The target was the C-terminal part of a transcriptional regulatory protein from Nocardioides: MRIEALGRRGRPAPTPLPGLVLDPAAHSARAAGGEALLTPTEFRMLAAITSRPGEVVRRRSVVAAAWPDGAIVSQNTVDSFIRHIRAKLTSIGSSVTIETVRGVGFRVR

The starting binder was an antibody Fv: VH: EVQLQQSGVELVRAGSSVKMSCKASGYTIADYEMNWVKQRPGQGLEWIGYNFQGEDYTTYNEKFKGKTTLTVDKSSNTAYMQLRSLTSEDSAVYFCARLDLSDSAIFLAYWGQGTTLTVSS VL: DIQMTQIPSSLSASLGDRVSISCRASQDILKELNWYQQKPDGTIKLLIYFANKLQSGVPSRFSGSGSGTDYSLTISNLEQEDIATYFCQQNDSLPYTFGGGTKLEIK

Predicted structure:
Amino acid sequence: MRIEALGRRGRPAPTPLPGLVLDPAAHSARAAGGEALLTPTEFRMLAAITSRPGEVVRRRSVVAAAWPDGAIVSQNTVDSFIRHIRAKLTSIGSSVTIETVRGVGFRVR
Amino acid sequence: EVQLQQSGVELVRAGSSVKMSCKASGYTIADYEMNWVKQRPGQGLEWIGYNFQGEDYTTYNEKFKGKTTLTVDKSSNTAYMQLRSLTSEDSAVYFCARLDLSDSAIFLAYWGQGTTLTVSS
Amino acid sequence: DIQMTQIPSSLSASLGDRVSISCRASQDILKELNWYQQKPDGTIKLLIYFANKLQSGVPSRFSGSGSGTDYSLTISNLEQEDIATYFCQQNDSLPYTFGGGTKLEIK
């Protein structure tokens, strides 16, 4: 199995978003209000959504990143993970929000 | 250890309202969706809805929309369900249950002991 | 709403037996099927999630299988403590829905 987001030549996974830092080694997100630990699935999902700030990341791409082994996952399950990620961003005081673009995917602002 | 402790037996009059509680210990209630499930005597289970971090993430089964209000008090680590305009059809045991996420699955991992509600005329 | 049909509604078996409980969904639920046990005192616990994954602390004599619309719970080597009502539940779509339950008794 290849770990694209976590193993790329040791580069840190810088966030292009102000005030939000993703740490692939710790599987965490940090902002002014603190740090939240993410499960591996949550981390991959958030990393995929934040990879192109302001652009819509297609739901299929988010799913493929979150479940690289190709698990089939219902829309309800994806939405549950997104809600939990949103809650963690709020808990650390991040101003970053995840927008659902109905029928397309997700976007951070 | 995760535990969900529900409030005790409720005997209330038809037409009134009741608010029951589900106190979480061993974790921070805001980190997980709290689901509520109804079981009428001798019958199966019906999903009522969930609350996650208060009103922004509350979803109801359409059957219970207007009948129920789900809330969370983060400071007391307690979830609440209010039922209004009570009738005999609301007599049931009500469970709270925490939704867990694992890998690619979601499931109701931990359940409270249930609150028995009896509605009298 | 996804309807969950659970068969049988009741079951009587002997200690040491192997029994199976069937759960059918009205549409494909992508293995998003969980099994719960309700003891006679009314307490409920999770046994199996995602069709076939055993919850921590649950004896290995419980197993789940299935895909698409058809799922089953198998209990091997029945013990006295297995006297309970068993429910399947889908979480593919809201509202979450449960099977009608299977009441297991030991002869």

The site comprised the target's helical residues Thr41, Gln75, Asn76, Thr77, Ser80, Phe81, Arg83, His84 and Ala87, together with loop residues Trp67 and Ala71 through Ser74. Binder residues carry H: for the heavy chain or L: for the light, target residues have no prefix, and numbering is sequential along each chain. Nothing was tested at the bench, so every structure and every change in binding is a computed prediction.

At the outset, H:Glu33, H:Tyr50 and H:Phe52 gathered around Arg83, while CDR-H3 reached from His84 across to Trp67. The light chain met Ile72, Ser74, Asn76 and Thr77. Each trial was made on, and compared with, the best design so far, which I will call the parent sequence.

Trial 1 combined H:p.Leu101Gln with H:p.Asp103Glu, and predicted affinity was essentially unchanged. Glutamine lay against Phe81 and His84, as leucine had, and added hydrogen bonding to Ser80. The longer acid at H:103 kept the backbone hydrogen bond to Trp67. Perhaps the new polar contacts only repaid the cost of taking an amide out of water. Neither substitution was kept.

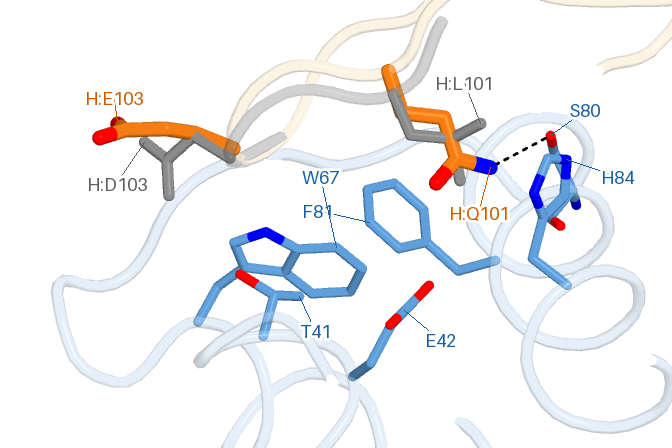
H:p.Leu101Gln and H:p.Asp103Glu are shown with old side chains in gray, new ones in orange, and target residues including Trp67, Ser80 and Phe81 in blue. Each close-up shows one of several predicted models, with close polar atoms joined by dashes; only those that persist from model to model count as bonds in the text.

Trial 2 brought together H:p.Glu33Tyr, H:p.Leu101Thr, H:p.Asp103Thr and H:p.Ile106Asn, and was strongly disfavored by the calculation. It removed the acid that paired with Arg83, along with hydrophobic side chains that had rested on Phe81, His84 and Thr77. The variant could not be placed reliably on the target, so we cannot say which loss mattered.

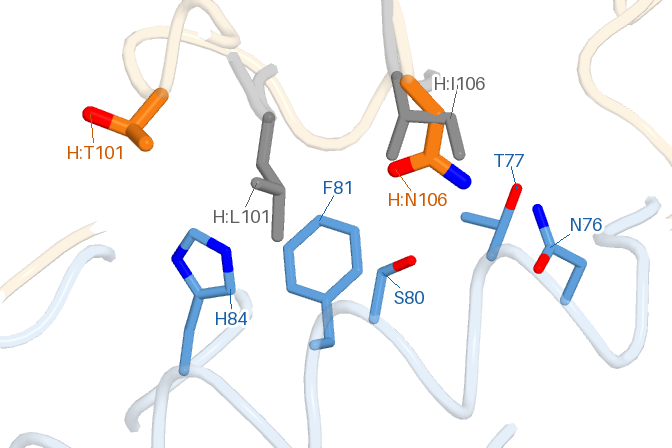
H:p.Ile106Asn and H:p.Leu101Thr are laid onto the parent's pose beside Thr77, Phe81 and His84.

In trial 3, H:p.Glu33Ile and L:p.Leu94Ile gave a design predicted to bind far worse. Again no dependable binding geometry emerged. L:Leu94 had only grazed Asn76 and its replacement was conservative, so the likelier cause was the loss of the H:Glu33 salt bridge to Arg83, which isoleucine cannot make.

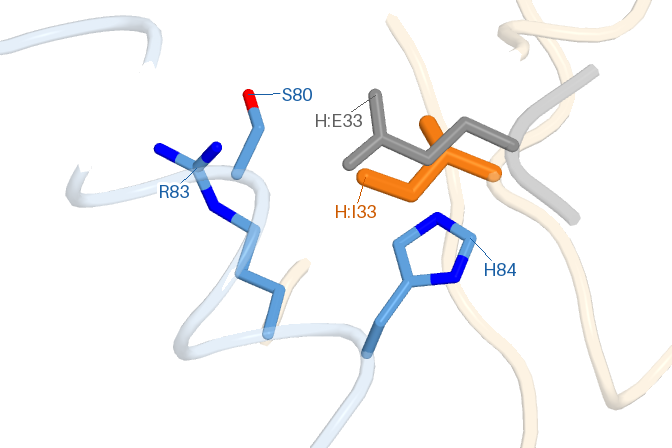
H:p.Glu33Ile appears with Ser80, Arg83 and His84.

Trial 4 paired H:p.Tyr57Arg with H:p.Leu101Phe, and the predicted effect was strongly negative. The tyrosine had just brushed Arg86, while the leucine had fitted against Phe81 and His84. Charge repulsion and crowding by a rigid ring were both plausible, but the modelled complex was too uncertain to show either.

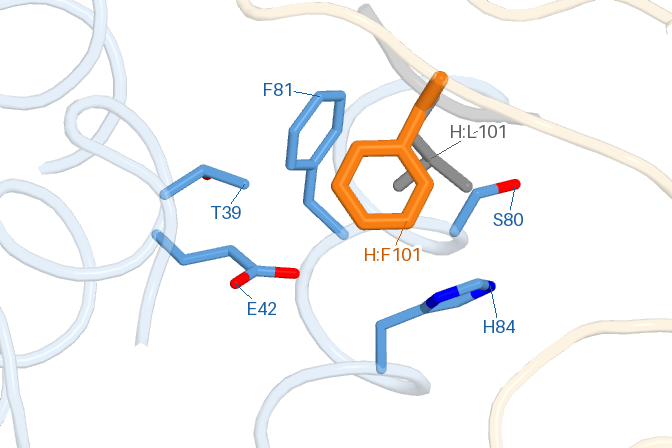
H:p.Leu101Phe is superimposed on the parent's pose near Ser80, Phe81 and His84.

With H:p.Asp31Glu and L:p.Leu94Arg in trial 5, predicted affinity decreased. Either acid at H:31 made only glancing contact with His84. The new arginine in CDR-L3 hydrogen-bonded to Asn76 but brought its positive charge close to Arg83, which may have outweighed that bond. H:Tyr50 also lost its packing against Arg83, and H:Gln53 against Ala87.

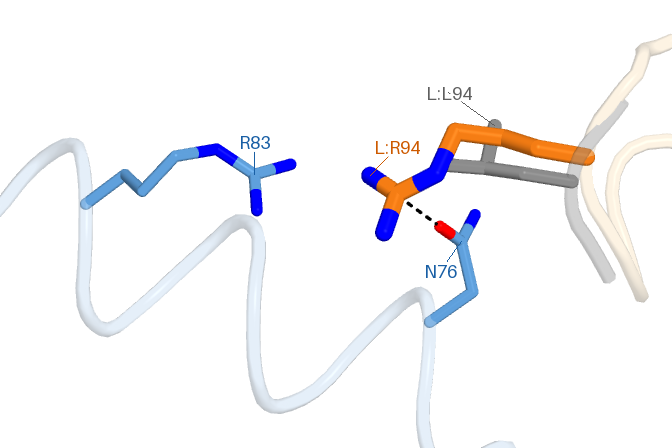
L:p.Leu94Arg is drawn with Asn76 and Arg83.

Trial 6 introduced H:p.Ser104Leu, H:p.Ala105Gly, L:p.Leu94Asp and L:p.Tyr96Phe, and was far inferior by the score. Serine had sat against Trp67, whereas leucine merely skimmed it and its neighbors. The glycine, just reaching Thr77, may have loosened CDR-H3. Phenylalanine lacked the hydroxyl that had bonded to Asn76, although L:Asp94 now bonded there. New contacts from H:Asp103 to Thr41 and H:Ile106 to Asn76 did not rescue the combination.

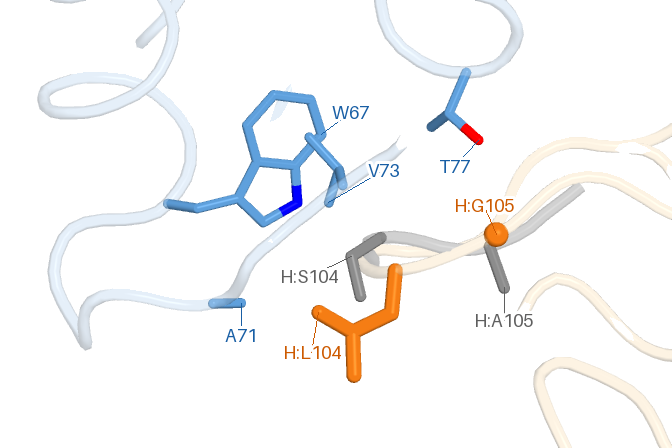
H:p.Ser104Leu and H:p.Ala105Gly appear with Trp67, Ala71, Val73 and Thr77.

Trial 7 introduced H:p.Tyr57Asp, H:p.Ser104Asn, L:p.Asp92Glu and L:p.Ser93Asn, and predicted affinity increased. H:Asn104 kept the contact with Trp67 and extended it to Ala71. The longer L:Glu92 settled against Ser74, which aspartate had scarcely reached. H:Asp57 traded a light touch on Arg86 for one on Arg83, a suitable partner for an acid, and L:Asn93 came just within reach of Asn76. A closer fit to the target's loop may have helped, though no substitution was isolated. All four entered the parent sequence.

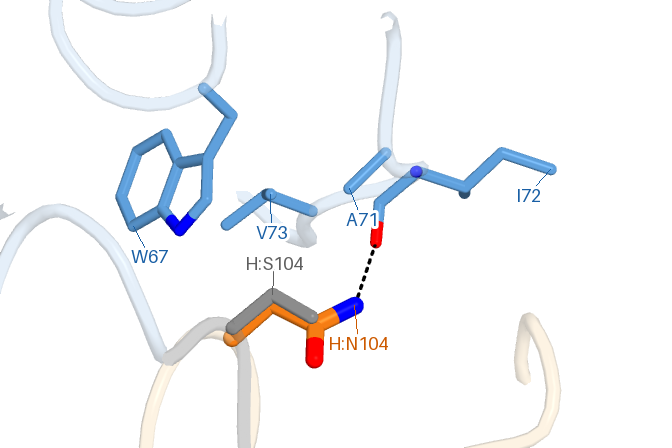
H:p.Ser104Asn is shown beside Trp67, Ala71, Ile72 and Val73.

Trial 8, with H:p.Phe107Trp and L:p.Asn91Asp, was predicted to bind much worse. Neither ring at H:107 made steady contact with the target, and L:91 kept its backbone hydrogen bond to Asn76. However, H:Ile106 came away from Thr77, suggesting that the bulkier tryptophan next door had disturbed CDR-H3.

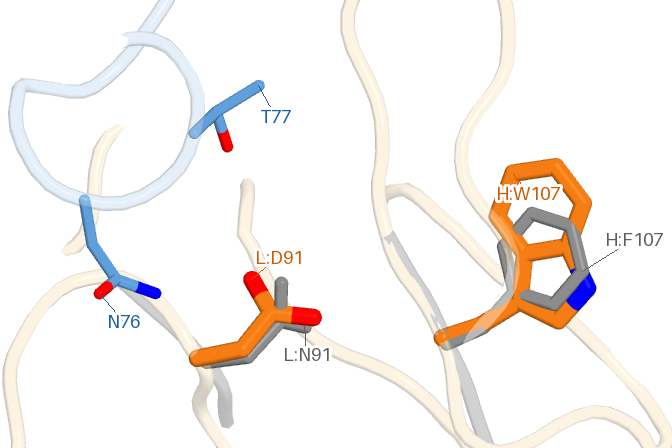
L:p.Asn91Asp and H:p.Phe107Trp are drawn with Asn76 and Thr77.

In trial 9, H:p.Gln53Ile with H:p.Leu101Trp was disfavored by the calculation. Isoleucine gave up the glutamine's contact with Ala87, although H:Glu55 took hold there. Tryptophan retained the leucine's packing against Ser80 and Phe81, reached His84 and hydrogen-bonded to Ser80. On contacts alone one might have expected a gain, so they did not explain this result.

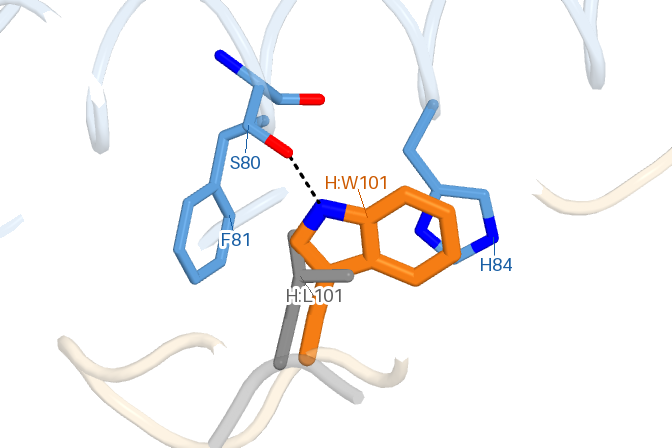
H:p.Leu101Trp appears alongside Ser80, Phe81 and His84.

Trial 10 made H:p.Tyr50Gly and H:p.Leu101Val, and the predicted effect was roughly neutral. Glycine surrendered the tyrosine's hydrogen bond and packing with Arg83, while valine touched Glu42 and His84 as well as Ser80 and Phe81. Elsewhere, H:Asp31 engaged Lys88 and Ser91, and H:Ile106 left Thr77. Gains and losses apparently balanced, and the parent sequence stood.

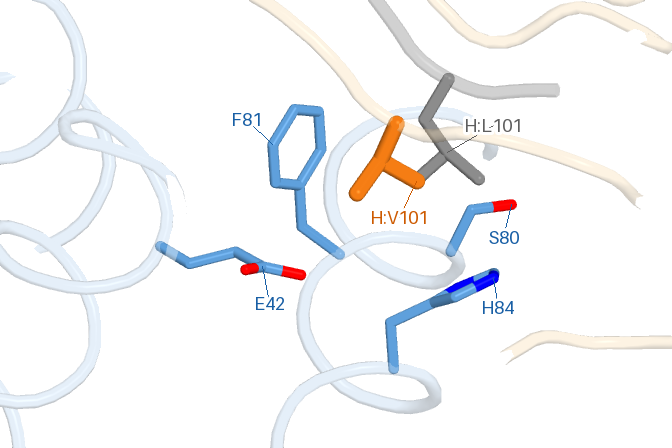
H:p.Leu101Val is shown with Glu42, Ser80, Phe81 and His84.

With H:p.Asn104Met and L:p.Leu30Phe in trial 11, predicted affinity decreased sharply. Methionine lay against Trp67 and Ala71 just as asparagine had. The visible losses were in the light chain, where phenylalanine kept Ile72 but let go of Ser74, as did L:Glu92. The ring may have fitted this loop poorly, though losing the amide at H:104 could also have contributed.

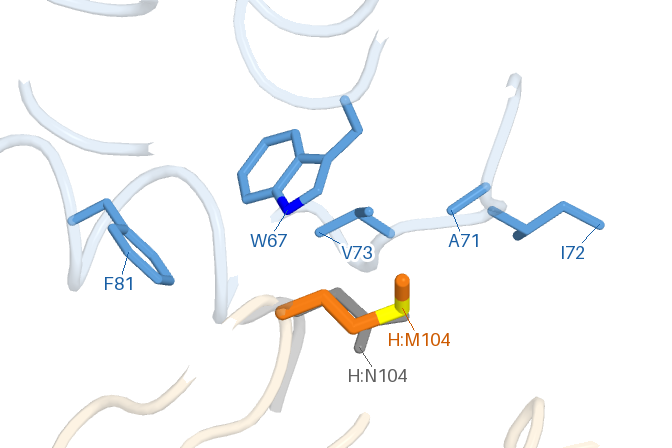
H:p.Asn104Met is drawn near Trp67, Ala71, Ile72 and Val73.

Trial 12 combined H:p.Glu33Asp and H:p.Phe52Trp, and came out about level by the score. The shorter acid still formed the salt bridge to Arg83, suggesting that charge mattered more than length here. Tryptophan stayed on Arg83 and Ala87 while exchanging His84 for Arg86, and L:Leu30 slipped off Ser74. The pair was not carried forward.

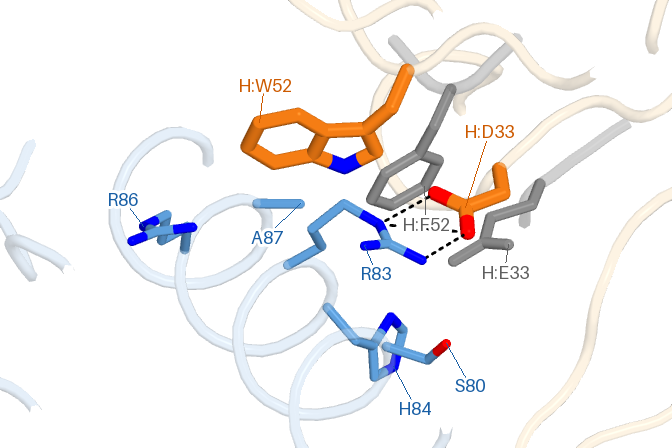
H:p.Phe52Trp and H:p.Glu33Asp appear with Arg83, His84, Arg86 and Ala87.

Trial 13 carried H:p.Glu33Asn, H:p.Asp103Met, L:p.Glu92Asn and L:p.Leu94Arg, and the calculation disfavored it heavily. The original residues had supplied the Arg83 salt bridge, a backbone bond to Trp67, packing against Ser74 and a faint touch on Asn76. Their replacements could not be positioned with confidence. Removing acids while adding an arginine probably suited a site containing Arg83 badly.

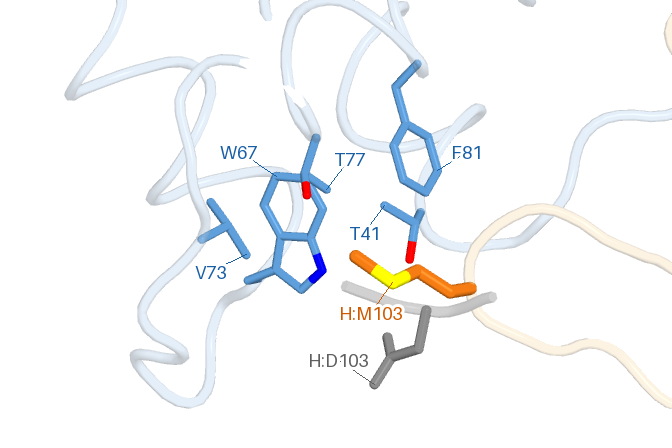
H:p.Asp103Met is shown with Thr41, Trp67, Val73, Thr77 and Phe81.

For trial 14, the substitutions were H:p.Leu101Phe, H:p.Asp103Leu, L:p.Leu30Phe and L:p.Tyr96Phe, and the predicted effect was large and negative. No trustworthy arrangement of the complex was found. Rings replaced the leucines that had met Phe81 and Ile72, an acid near Trp67 disappeared, and so did the hydroxyl bonded to Asn76. Each phenylalanine had already appeared in a disfavored variant, but never alone.

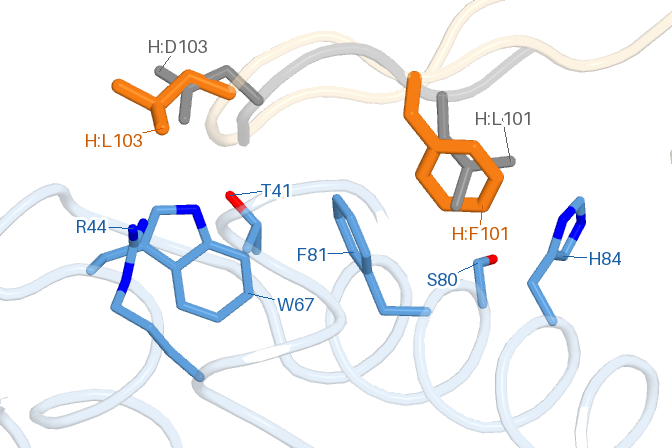
H:p.Leu101Phe and H:p.Asp103Leu are drawn with Thr41, Trp67, Phe81 and His84.

Trial 15 joined H:p.Asn104Val to L:p.Tyr96His and was predicted to bind worse. Histidine preserved the hydrogen bond to Asn76. Valine, however, made only loose contact with Trp67 and Ala71, where asparagine had fitted closely, so its short, branched shape was the more apparent weakness.

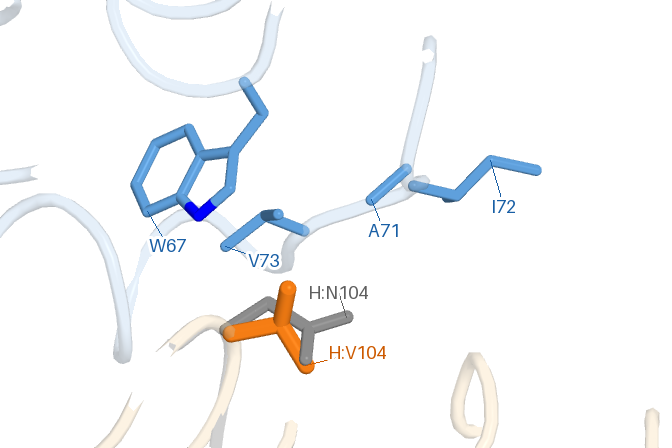
H:p.Asn104Val appears beside Trp67, Ala71, Ile72 and Val73.

Trial 16 joined L:p.Asn91Asp to L:p.Tyr96Pro and was predicted to bind better. Proline gave up the tyrosine's hydrogen bond to Asn76, but L:Asp91 now held that residue through its side chain as well as its backbone. H:Ile106 also closed onto Asn76, L:Phe50 met Ile72 and H:Glu33 bonded to Ser80, while L:Glu32 lost its bond to the Ser74 backbone.

Recall that the same aspartate had made only the backbone bond in trial 8. Proline may have made room for it by reshaping CDR-L3, or the tryptophan in that earlier trial may have masked a benefit. Both substitutions passed into the parent sequence.

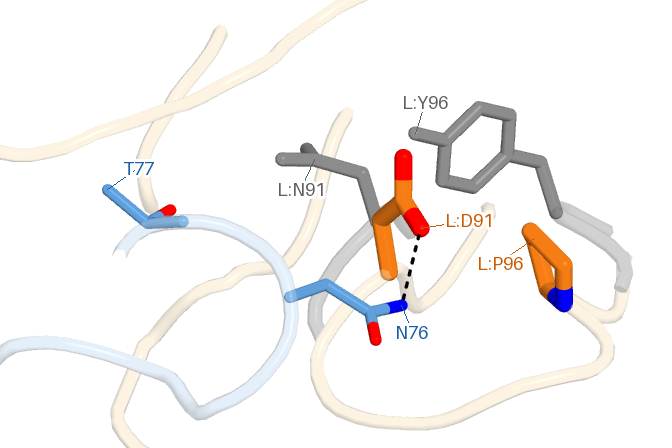
L:p.Asn91Asp and L:p.Tyr96Pro are shown with Asn76 and Thr77.

In trial 17, H:p.Tyr50Arg and L:p.Glu32Lys produced a large decrease in predicted affinity. Where tyrosine had hydrogen-bonded to Arg83, arginine set a like charge beside it. Lysine lay along Ile72, Val73 and Ser74 but lacked the glutamate's hydrogen bonds to Ser74 and Thr77, whose hydroxyls suit a carboxylate. The bonds from H:Asn104 and L:Glu92 to the backbones of Ile72 and Asn76, respectively, went too. Either substitution could have been costly.

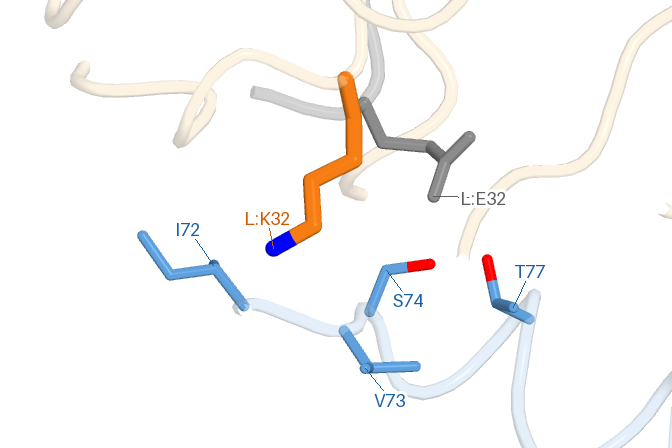
L:p.Glu32Lys is drawn with Ile72, Val73, Ser74 and Thr77.

Trial 18 paired H:p.Tyr50Glu with H:p.Ile106Gln, and the calculation showed no clear preference. Glutamate replaced the tyrosine's contacts with a salt bridge to Arg83. Glutamine stayed against Asn76 and Thr77 and bonded to Ser80, while H:Glu33 switched its hydrogen bond from Ser80 to His84. These looked like exchanges of comparable interactions, and the parent sequence was retained.

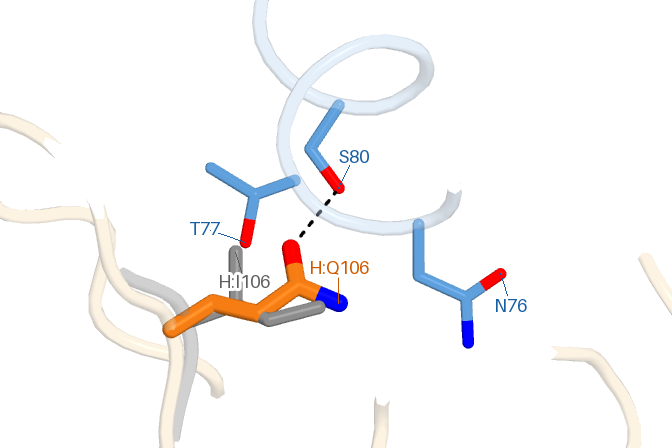
H:p.Ile106Gln appears with Asn76, Thr77 and Ser80.

The best design overall was therefore the one from trial 16: VH: EVQLQQSGVELVRAGSSVKMSCKASGYTIADYEMNWVKQRPGQGLEWIGYNFQGEDDTTYNEKFKGKTTLTVDKSSNTAYMQLRSLTSEDSAVYFCARLDLSDNAIFLAYWGQGTTLTVSS VL: DIQMTQIPSSLSASLGDRVSISCRASQDILKELNWYQQKPDGTIKLLIYFANKLQSGVPSRFSGSGSGTDYSLTISNLEQEDIATYFCQQDENLPPTFGGGTKLEIK

It carried H:p.Tyr57Asp, H:p.Ser104Asn, L:p.Asn91Asp, L:p.Asp92Glu, L:p.Ser93Asn and L:p.Tyr96Pro. It was predicted to bind far better than the starting antibody, and its interface was modelled with confidence.

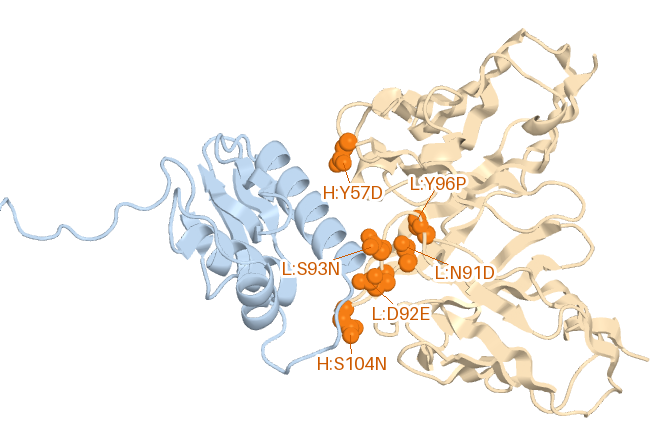
The whole final complex is shown with the target in pale blue, the binder in pale orange, and side chains that differ from the start as orange spheres.

So what did this target want from a binder? Because substitutions always came in groups, the answer for each position is an inference. Around Arg83, the predictions favored an acid at H:33, either glutamate or aspartate, with an aromatic ring at H:52 covering Arg83 and Ala87. H:50 was more forgiving, accepting glycine or glutamate in place of tyrosine. Against Phe81 and His84, they favored a moderately sized side chain at H:101, with leucine, valine and glutamine all serving.

Along the target's loop, the predictions favored asparagine at H:104 beside Trp67 and Ala71, with H:Asp103 bonding to Thr41 and Trp67. They also favored leucine at L:30 against Ile72, and glutamates at L:32 and L:92 around Ser74. Asn76 was best met by aspartate at L:91 together with proline at L:96, while isoleucine or glutamine at H:106 covered Asn76 and Thr77.

The designs to avoid, by these predictions, were those that removed the acid at H:33, or put positive charge near Arg83 or at L:32. The same went for those with aromatic rings at H:101 or L:30, tryptophan at H:107, or a hydrophobic side chain at H:104.